# Side-chain swaps in a minibinder against a HIRAN domain-containing protein

The target is a HIRAN domain-containing protein from Macrococcus bohemicus.

Target sequence: MEGNIVTYVAYTNKHSENFDASINEHAKTYKRKKYDGKSKKQILSLLEDYTKIYRYNAIRTIQVKFELEPENEYDENAVRVLFRKRVIGYVPKEHSKMVHDLIRDNKNVKGTLVFSDAYYMTLDDYEELIEEKGDYYHTELYICVE

Starting binder sequence: NKELKFLFDFFYQFIDFVEFFAEEHFDEKEKAAFEKILDKAVDELQGAKSNEEAIEEAFFSFLSDLKSKFPDFFEEIQKRFKKNQRSESELEQ

The predicted pose of the binder on its target:
């Protein structure tokens, strides 16, 4: 596990349709219930202590692959992150060259993704329970070479 | 219970591990058969909850189903998992 990069997935908000599709596929495959199957009463109780209750929270998976994007006008070292075959964002700029060079050199680069859904429940201004879609997905991305 | 959560999470991560390699290796008919094995494993894990014996039985059943239906794939998974375990053990040292 030496040489592990601990980072996140950049630009997930630009790929929300793909990320939502892969999350739904994961949830269906692994029979994950929205909000862990909690009732409205249970979610309201949690909202006494938390601002937001995420639909899927801190889900770990290795269904992650990387693709080089040499044609990228902004970063020739850009590396796409795929979750269940769909592009969900990029390796952050501060790590992109290292990860790019490892893949170019045919190293076995693997990723582990921990994600939370962008959808969450919260209280509106009238203290009524609503579901909203946030601006981005909370992600942790662990990159290592085998 | 911390130990039971670890066992549950381990089996879950192992299923995720197996699915990762299955996606690259099976045609459409094989994927359908694999999906039934995977679906059964997920059902059994979810039904086992915090019962250690039930979690272990579900894990063994999953391995048995894979070995029976996809013996060559099962052998590949064993190789990849053993390599993964060696790396983890070396880090623990």
């Amino acid at each position: 596990m030496e040489g592990n990069i601990v980072t996140y997935v950049a630009y997930t908000n630009k790929h929300s349709e793909n990320f939502d599709a892969s999350i739904n596929e994961h949830a269906k495959t692994y029979k994950r219930k929205k909000y862990d199957g909690k009732s409205k009463k249970q979610i309201l109780s949690l909202l006494e202590d938390y601002t937001k209750i995420y639909r899927y929270n801190a889900i770990r998976t290795i269904q992650v692959k990387f693709e080089l994007e040499p044609e990228n006008e902004y970063d020739e070292n850009a590396v796409r992150v795929l979750f269940r075959k769909r592009v969900i964002g990029y390796v952050p700029k501060e790590h992109s060259k290292m990860v790019h060079d490892l893949i170019r050199d045919n190293k076995n680069v693997k990723g582990t993704l921990v994600f939370s859904d962008a959808y969450y429940m919260t209280l509106d201004d009238y203290e009524e329970l609503i579901e909203e879609k946030g601006d981005y997905y909370h992600t942790e991305l662990y990159i290592c070479v085998e | 219970n911390k130990e039971l959560k670890f066992l549950f999470d381990f089996f879950y991560q192992f299923i995720d591990f197996v699915e990762f390699f299955a996606e690259e290796h099976f045609d459409e008919k094989e994927k359908a058969a694999f999906e039934k094995i995977l679906d059964k494993a997920v059902d059994e894990l979810q039904g086992a909850k915090s019962n250690e014996e039930a979690i272990e039985e579900a894990f063994f059943s999953f391995l048995s189903d894979l070995k029976s239906k996809f013996p060559d794939f099962f052998e590949e998974i064993q190789k990849r998992f053993k390599k993964n375990q060696r790396s983890e053990s070396e880090l623990e040292q």

Every structure and outcome described here comes from computation, not from experiment.

Mutant 1. The swap p.Glu19Gln, in helix 1, is predicted to diminish binding sharply relative to the starting design, which serves as the baseline until a mutant improves on it. Binder Glu19 packs against and hydrogen-bonds to target Tyr30, and forms a salt bridge with target Arg84. With glutamine, the binder cannot be placed reliably. Since glutamine is similar in size but neutral, the negative charge probably matters. Glu19 stays.

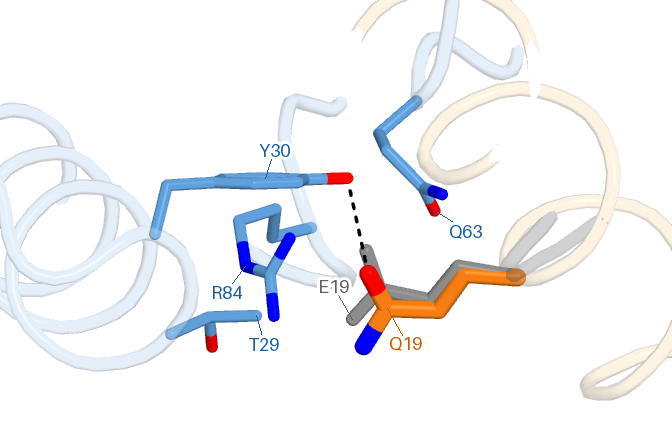
The p.Glu19Gln swap near target Tyr30, Gln63 and Arg84, with the old side chain in gray, the new one in orange and target residues in blue. Here and below, any dashes link polar atoms that lie close in one sampled model; the text goes by what most predictions agree on, which may be fewer bonds.

Mutant 2. With p.Gln13Phe, also in helix 1, the modelled interaction gets stronger. Glutamine rests against target Arg60, whereas phenylalanine reaches both Arg60 and Ile62, and binder Asp16 gains packing against target Gln63. The ring plausibly suits the nonpolar surface offered by an isoleucine and the stem of an arginine. This mutant becomes the baseline.

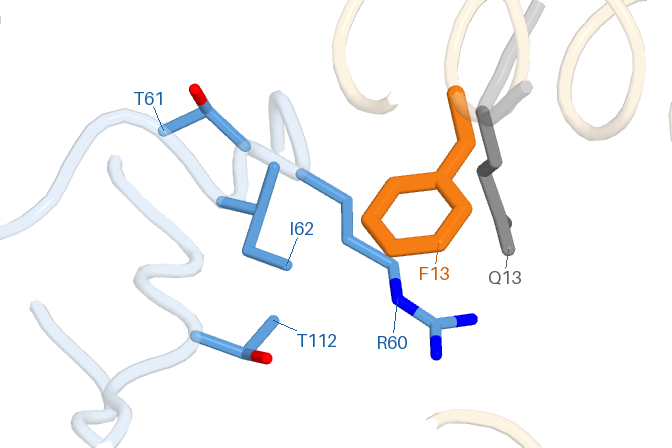
The p.Gln13Phe swap with target Arg60, Thr61, Ile62 and Thr112.

Mutant 3. The helix 2 pair p.Lys29Glu + p.Ala41Gly is predicted to be tolerated, leaving binding about the same. Neither position has a lasting contact with the target before or after, which may explain why a charge reversal and a more flexible backbone make so little difference. The baseline is unchanged.

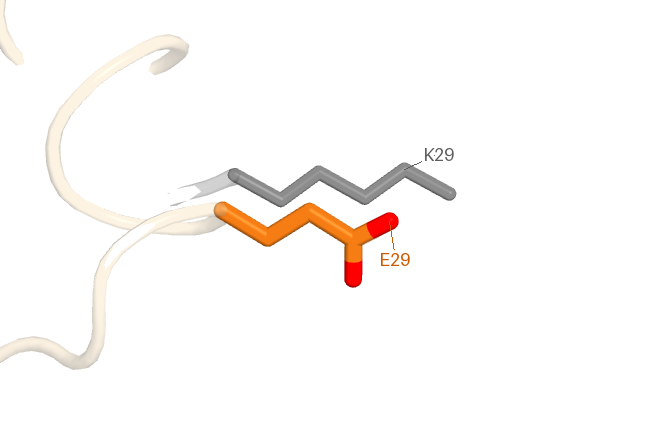
The p.Lys29Glu swap, with no target residue near enough to draw.

Mutant 4. In helix 2, p.Leu38Phe is predicted to destabilize the complex. Leucine only grazes target Thr29 and Tyr30. Phenylalanine packs against both, and the backbone of binder Asp16 gains a hydrogen bond to target Tyr30. However, binder Asp39 loses its salt bridge with target Lys31, so fitting the larger ring may cost more than it returns. Leu38 is retained.

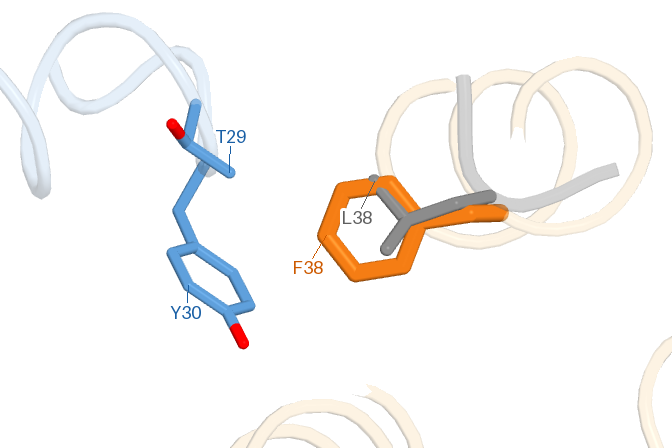
The p.Leu38Phe swap beside target Thr29 and Tyr30.

Mutant 5. Combining p.Phe20Met + p.Asp39Gly is predicted to be severely damaging. In the baseline, Phe20 of helix 1 lies against target Ile62, Gln63 and Lys65, while Asp39 of helix 2 pairs with target Lys31. The mutant has no dependable bound arrangement. Trading a flat ring for a flexible chain could be responsible, as could replacing a carboxylate with helix-weakening glycine. Both swaps are discarded.

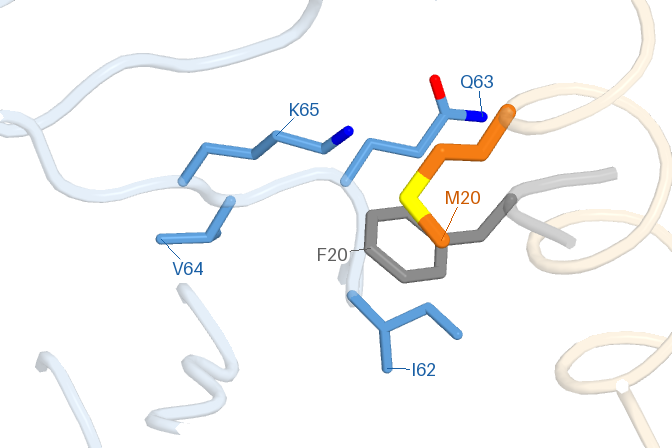
The p.Phe20Met swap with target Ile62, Gln63, Val64 and Lys65.

Mutant 6. With p.Glu23Gln in helix 1, the modelled interaction gets much weaker. Binder Glu23 forms a salt bridge with target Lys85, and with the neutral amide in its place the binder's position becomes uncertain. As at binder position 19, the likely requirement is a negative charge facing a basic target residue. The baseline keeps Glu23.

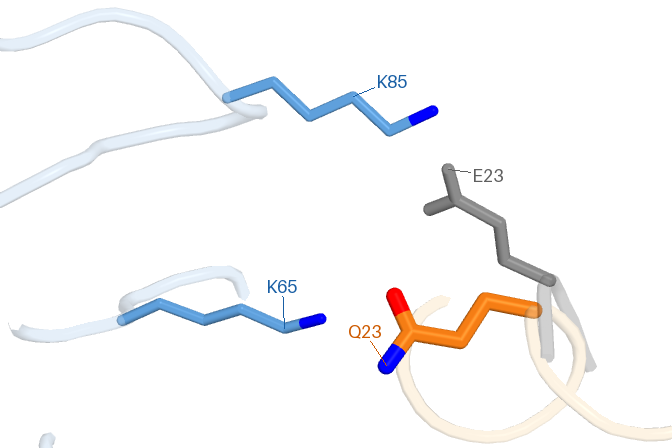
The p.Glu23Gln mutant laid onto the earlier design's pose, with target Lys65 and Lys85.

Mutant 7. The helix 1 swaps p.Phe13Val + p.Glu19Asp are predicted to diminish binding. Where phenylalanine covers target Arg60 and Ile62, valine scarcely reaches Arg60. Aspartate preserves the hydrogen bond to target Tyr30 and the salt bridge with target Arg84. Lost packing at binder position 13 is the more visible explanation, although the shorter acid may contribute. Neither swap is kept.

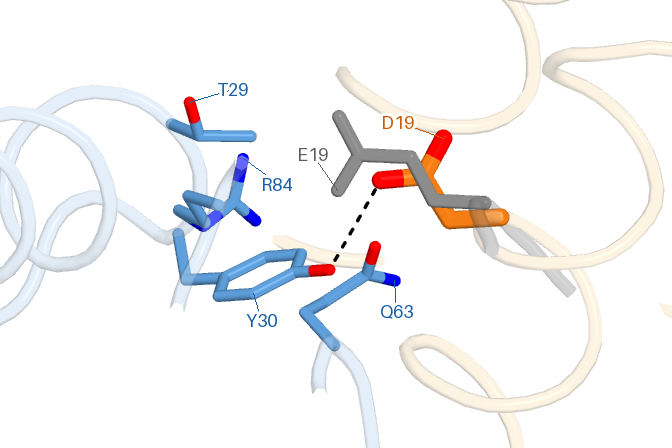
The p.Glu19Asp swap with target Thr29, Tyr30, Gln63 and Arg84.

Mutant 8. The swap p.Ile15Leu, in helix 1, is predicted to boost binding. Both isomers pack against target Tyr30, but with leucine the binder backbone at positions 15 and 16 also hydrogen-bonds to that tyrosine. Leucine branches farther from the main chain, which may let the helix settle more snugly against it. Leu15 joins the baseline.

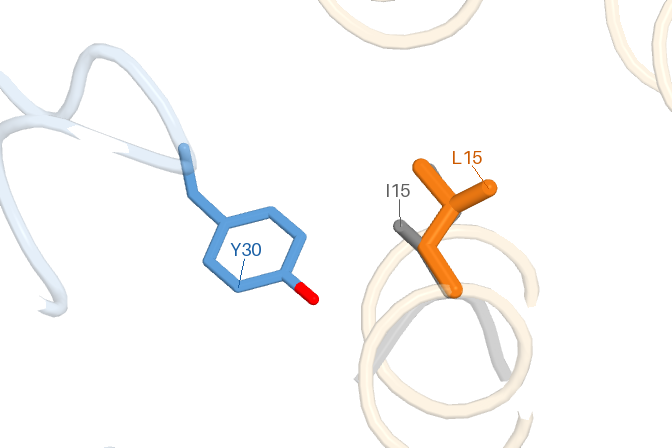
The p.Ile15Leu swap next to target Tyr30.

Mutant 9. Introducing p.Tyr12Lys into helix 1 is predicted to be damaging. Binder Tyr12 lies against target Tyr30 and Arg32 and hydrogen-bonds to the backbone of the former. Lysine gives up these contacts and puts a positive charge near Arg32. A salt bridge appears between binder Arg80 and target Glu146, but apparently does not compensate. Tyr12 stays.

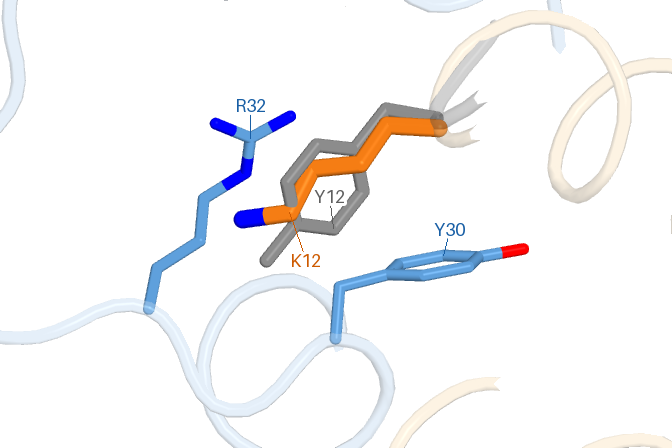
The p.Tyr12Lys swap with target Tyr30 and Arg32.

Mutant 10. In helix 4, p.Asn84His + p.Glu88Leu is predicted to stabilize the complex. Asparagine brushes target Lys110, while histidine lightly touches target Ile62, Thr112 and Glu146. Neither side chain at binder position 88 holds a steady contact, though binder Phe13 gains packing against target Thr61. These small changes do not clearly explain the gain or single out either swap. Both enter the baseline.

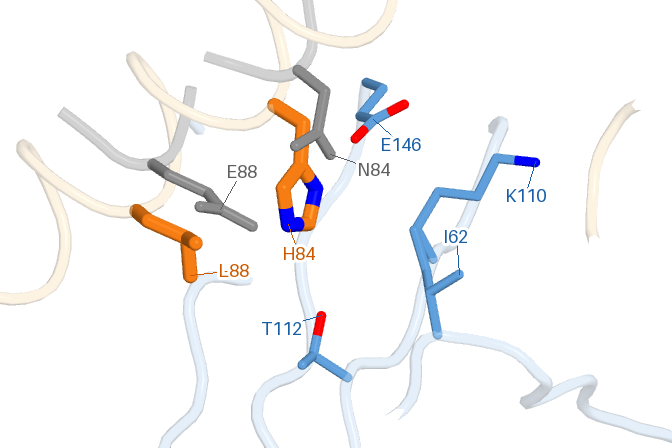
The p.Asn84His + p.Glu88Leu swaps with target Ile62, Lys110, Thr112 and Glu146.

Mutant 11. The helix 2 pair p.Leu38Tyr + p.Val42Phe is predicted to destabilize the complex greatly. In the baseline, Leu38 skims target Thr29 and Tyr30, and Val42 sits against target Tyr30 and Lys31. The mutant yields no trustworthy placement. Two added rings may crowd this patch, in keeping with mutant 4, but their effects cannot be separated. The baseline stands.

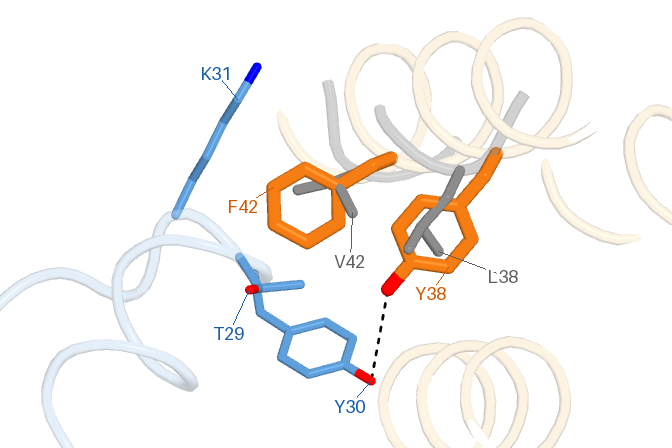
The p.Leu38Tyr + p.Val42Phe swaps near target Thr29, Tyr30 and Lys31.

Mutant 12. Together, p.Phe21Glu + p.Leu91Met are predicted to be advantageous. In helix 1, Phe21 hardly meets target Lys110, whereas glutamate forms a salt bridge with it. In helix 4, Leu91 contacts target Asn4 and Tyr142, and the longer, pliable methionine adds target Val6, Ile143 and Cys144. Binder Leu88 now packs against target Thr112, and binder Glu92 against target Tyr142. Charge pairing and broader packing may each help, and both swaps are carried forward.

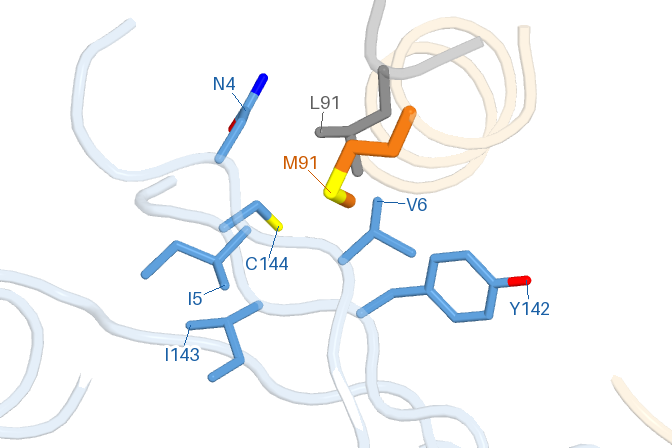
The p.Leu91Met swap among target Asn4, Val6, Tyr142, Ile143 and Cys144.

Mutant 13. With p.Phe20Asn, the modelled interaction gets far weaker. The ring's packing against target Ile62, Gln63 and Lys65 shrinks to a glancing contact with Gln63, and the binder shifts. Binder Tyr12 and Leu15 lose their hydrogen bonds to target Tyr30, and binder Phe13 leaves target Ile62. This suggests that Phe20 helps seat helix 1 in a way a small polar residue cannot. The swap is dropped.

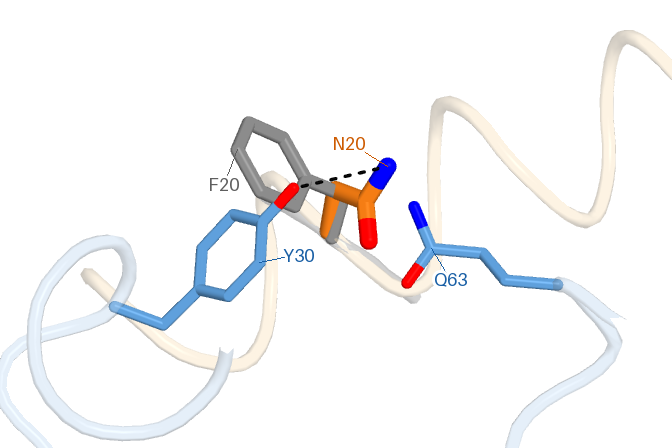
The p.Phe20Asn swap with target Tyr30 and Gln63, the old binder laid onto the new pose.

Mutant 14. The helix 4 combination p.Gln85Glu + p.Glu92Arg is predicted to diminish binding greatly. Binder position 85 has no persistent target contact in either form. Binder Glu92 pairs with target Arg60 and packs against target Tyr142, and arginine does neither. Losses extend to helix 1, where Phe13 parts from target Thr61 and Thr112, and Glu21 from target Lys110. The altered charges may unsettle both helices, and the baseline remains as it is.

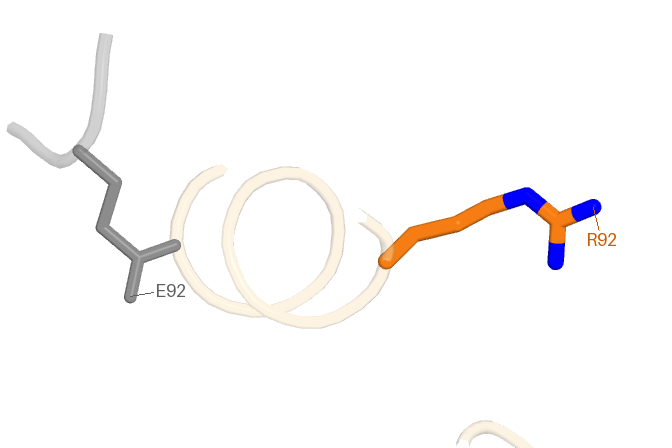
The p.Glu92Arg swap, with the old binder laid onto the new pose and no target residue close enough to show.

Mutant 15. On its own, p.Glu92Arg is predicted to destabilize the complex. The salt bridge with target Arg60 gives way to a probably repulsive meeting of positive charges. Binder positions 88 and 92 lose their packing against target Tyr142, binder Ser87 leaves target Cys144, and binder Gln46 loses a hydrogen bond to the target Tyr30 backbone. The setback is smaller than in mutant 14, suggesting that p.Gln85Glu adds harm there. Glu92 is retained.

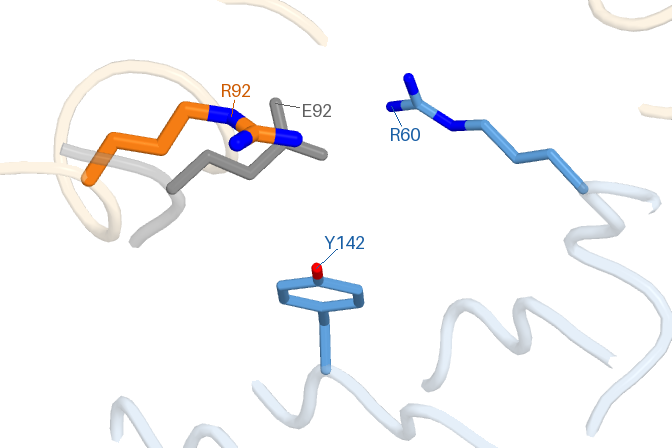
The p.Glu92Arg swap with target Arg60 and Tyr142.

Mutant 16. The swaps p.Leu88Phe + p.Glu92Ala, both in helix 4, are predicted to be highly damaging. Leucine's packing against target Thr112 and Tyr142 disappears, as does glutamate's salt bridge, and both new residues merely graze target Arg60. Binder Glu19 and Met91 gain contacts with target Gln63 and Thr112 respectively, but binder Phe13, Glu21 and Lys83 lose theirs with target Thr61, Lys110 and Glu146. Added bulk, lost charge or both may be responsible. Neither swap is adopted.

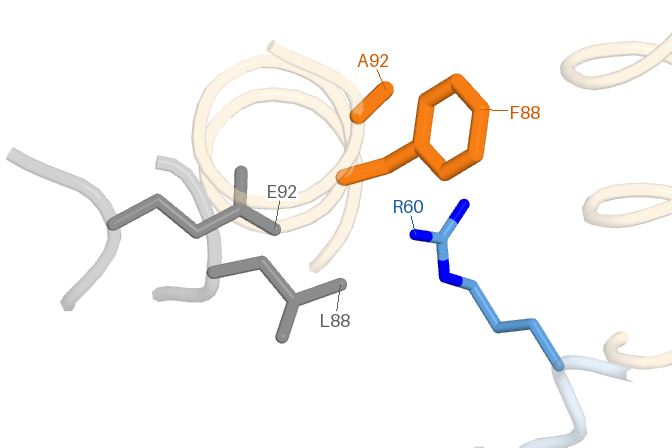
The p.Leu88Phe + p.Glu92Ala swaps near target Arg60, the old binder laid onto the new pose.

Mutant 17. With p.Glu23Asp + p.Arg86Lys, the modelled interaction is essentially unchanged. Aspartate maintains the salt bridge with target Lys85, and position 86 in helix 4 has no steady target contact either way. Binder Gln46 loses its hydrogen bond to the target Tyr30 backbone without evident net cost. Alongside mutant 6, this suggests that charge matters more than length at binder position 23. The baseline is kept.

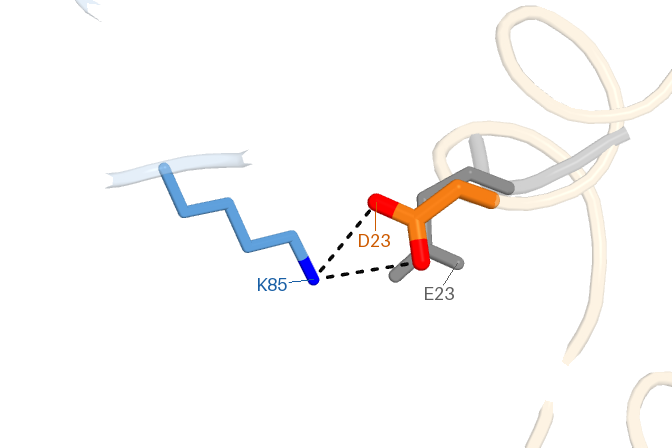
The p.Glu23Asp swap beside target Lys85.

Mutant 18. In helix 1, p.Phe17Lys is predicted to diminish binding steeply. Lysine still packs against target Ile62, as phenylalanine does, but its neighbours suffer. Binder Phe13 separates from target Thr61, while target Tyr30 loses packing with binder Leu15 and a hydrogen bond with the binder Asp16 backbone. A charge beside a hydrophobic surface may disturb the seating of the helix. Phe17 stays.

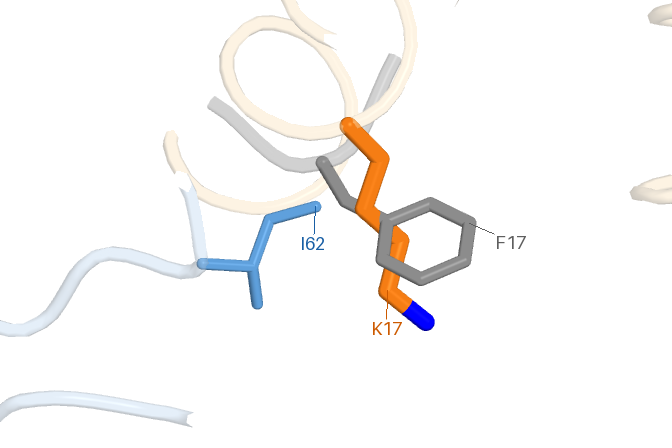
The p.Phe17Lys swap next to target Ile62.

Mutant 19. The pair p.Phe20Glu + p.Asp43Tyr is predicted to destabilize the complex severely. Glutamate still contacts target Ile62 and Gln63 and forms a salt bridge with target Lys65. In helix 2, tyrosine forfeits aspartate's salt bridge with target Lys31 and finds no lasting partner. The binder shifts, losing Phe13's packing against target Ile62 and the backbone hydrogen bonds from its Leu15 and Asp16 to target Tyr30. Either swap could be the cause, and neither is kept.

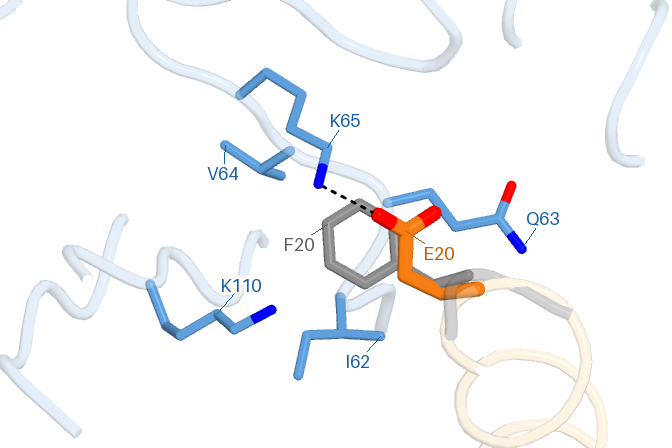
The p.Phe20Glu swap with target Ile62, Gln63, Lys65 and Lys110.

The best design overall is mutant 12, which carries p.Gln13Phe + p.Ile15Leu + p.Phe21Glu + p.Asn84His + p.Glu88Leu + p.Leu91Met. It is predicted to bind far better than the starting design, and its interface is modelled with confidence.

Final binder sequence: NKELKFLFDFFYFFLDFVEFEAEEHFDEKEKAAFEKILDKAVDELQGAKSNEEAIEEAFFSFLSDLKSKFPDFFEEIQKRFKKHQRSLSEMEQ

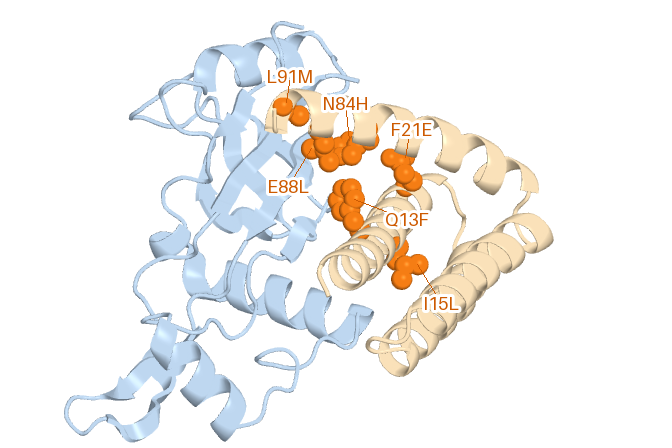
The final complex, with the target in pale blue, the binder in pale orange and side chains that differ from the start as orange spheres.

Against this target, the predictions favor a hydrophobic face on helix 1. Binder Phe13, Phe17 and Phe20 gather around target Ile62, while binder Tyr12 and Leu15 engage target Tyr30, helped by Val42 of helix 2. Among them, binder Asp16 hydrogen-bonds to the target stretch from Thr61 to Gln63. Helix 4 extends the interface: in the final model, its His84 hydrogen-bonds to target Thr112 and Glu146, and its nonpolar Leu88 and Met91 cover the target strands around Tyr142.

The predictions also favor acids facing the target's basic residues. Binder Glu19, Glu21, Glu23, Glu24 and Glu92 meet target Arg84, Lys110, Lys85, Lys65 and Arg60 respectively, and binder Asp39 and Asp43 share target Lys31. The case is clearest for binder positions 19, 23 and 92, where single swaps isolate the effect. The models argue against neutralizing binder position 19 or 23, placing positive charge at 12, 17 or 92, giving up the rings at 13 and 20, or adding aromatic bulk at 38. A new local contact can accompany weaker predicted binding when established contacts are lost elsewhere.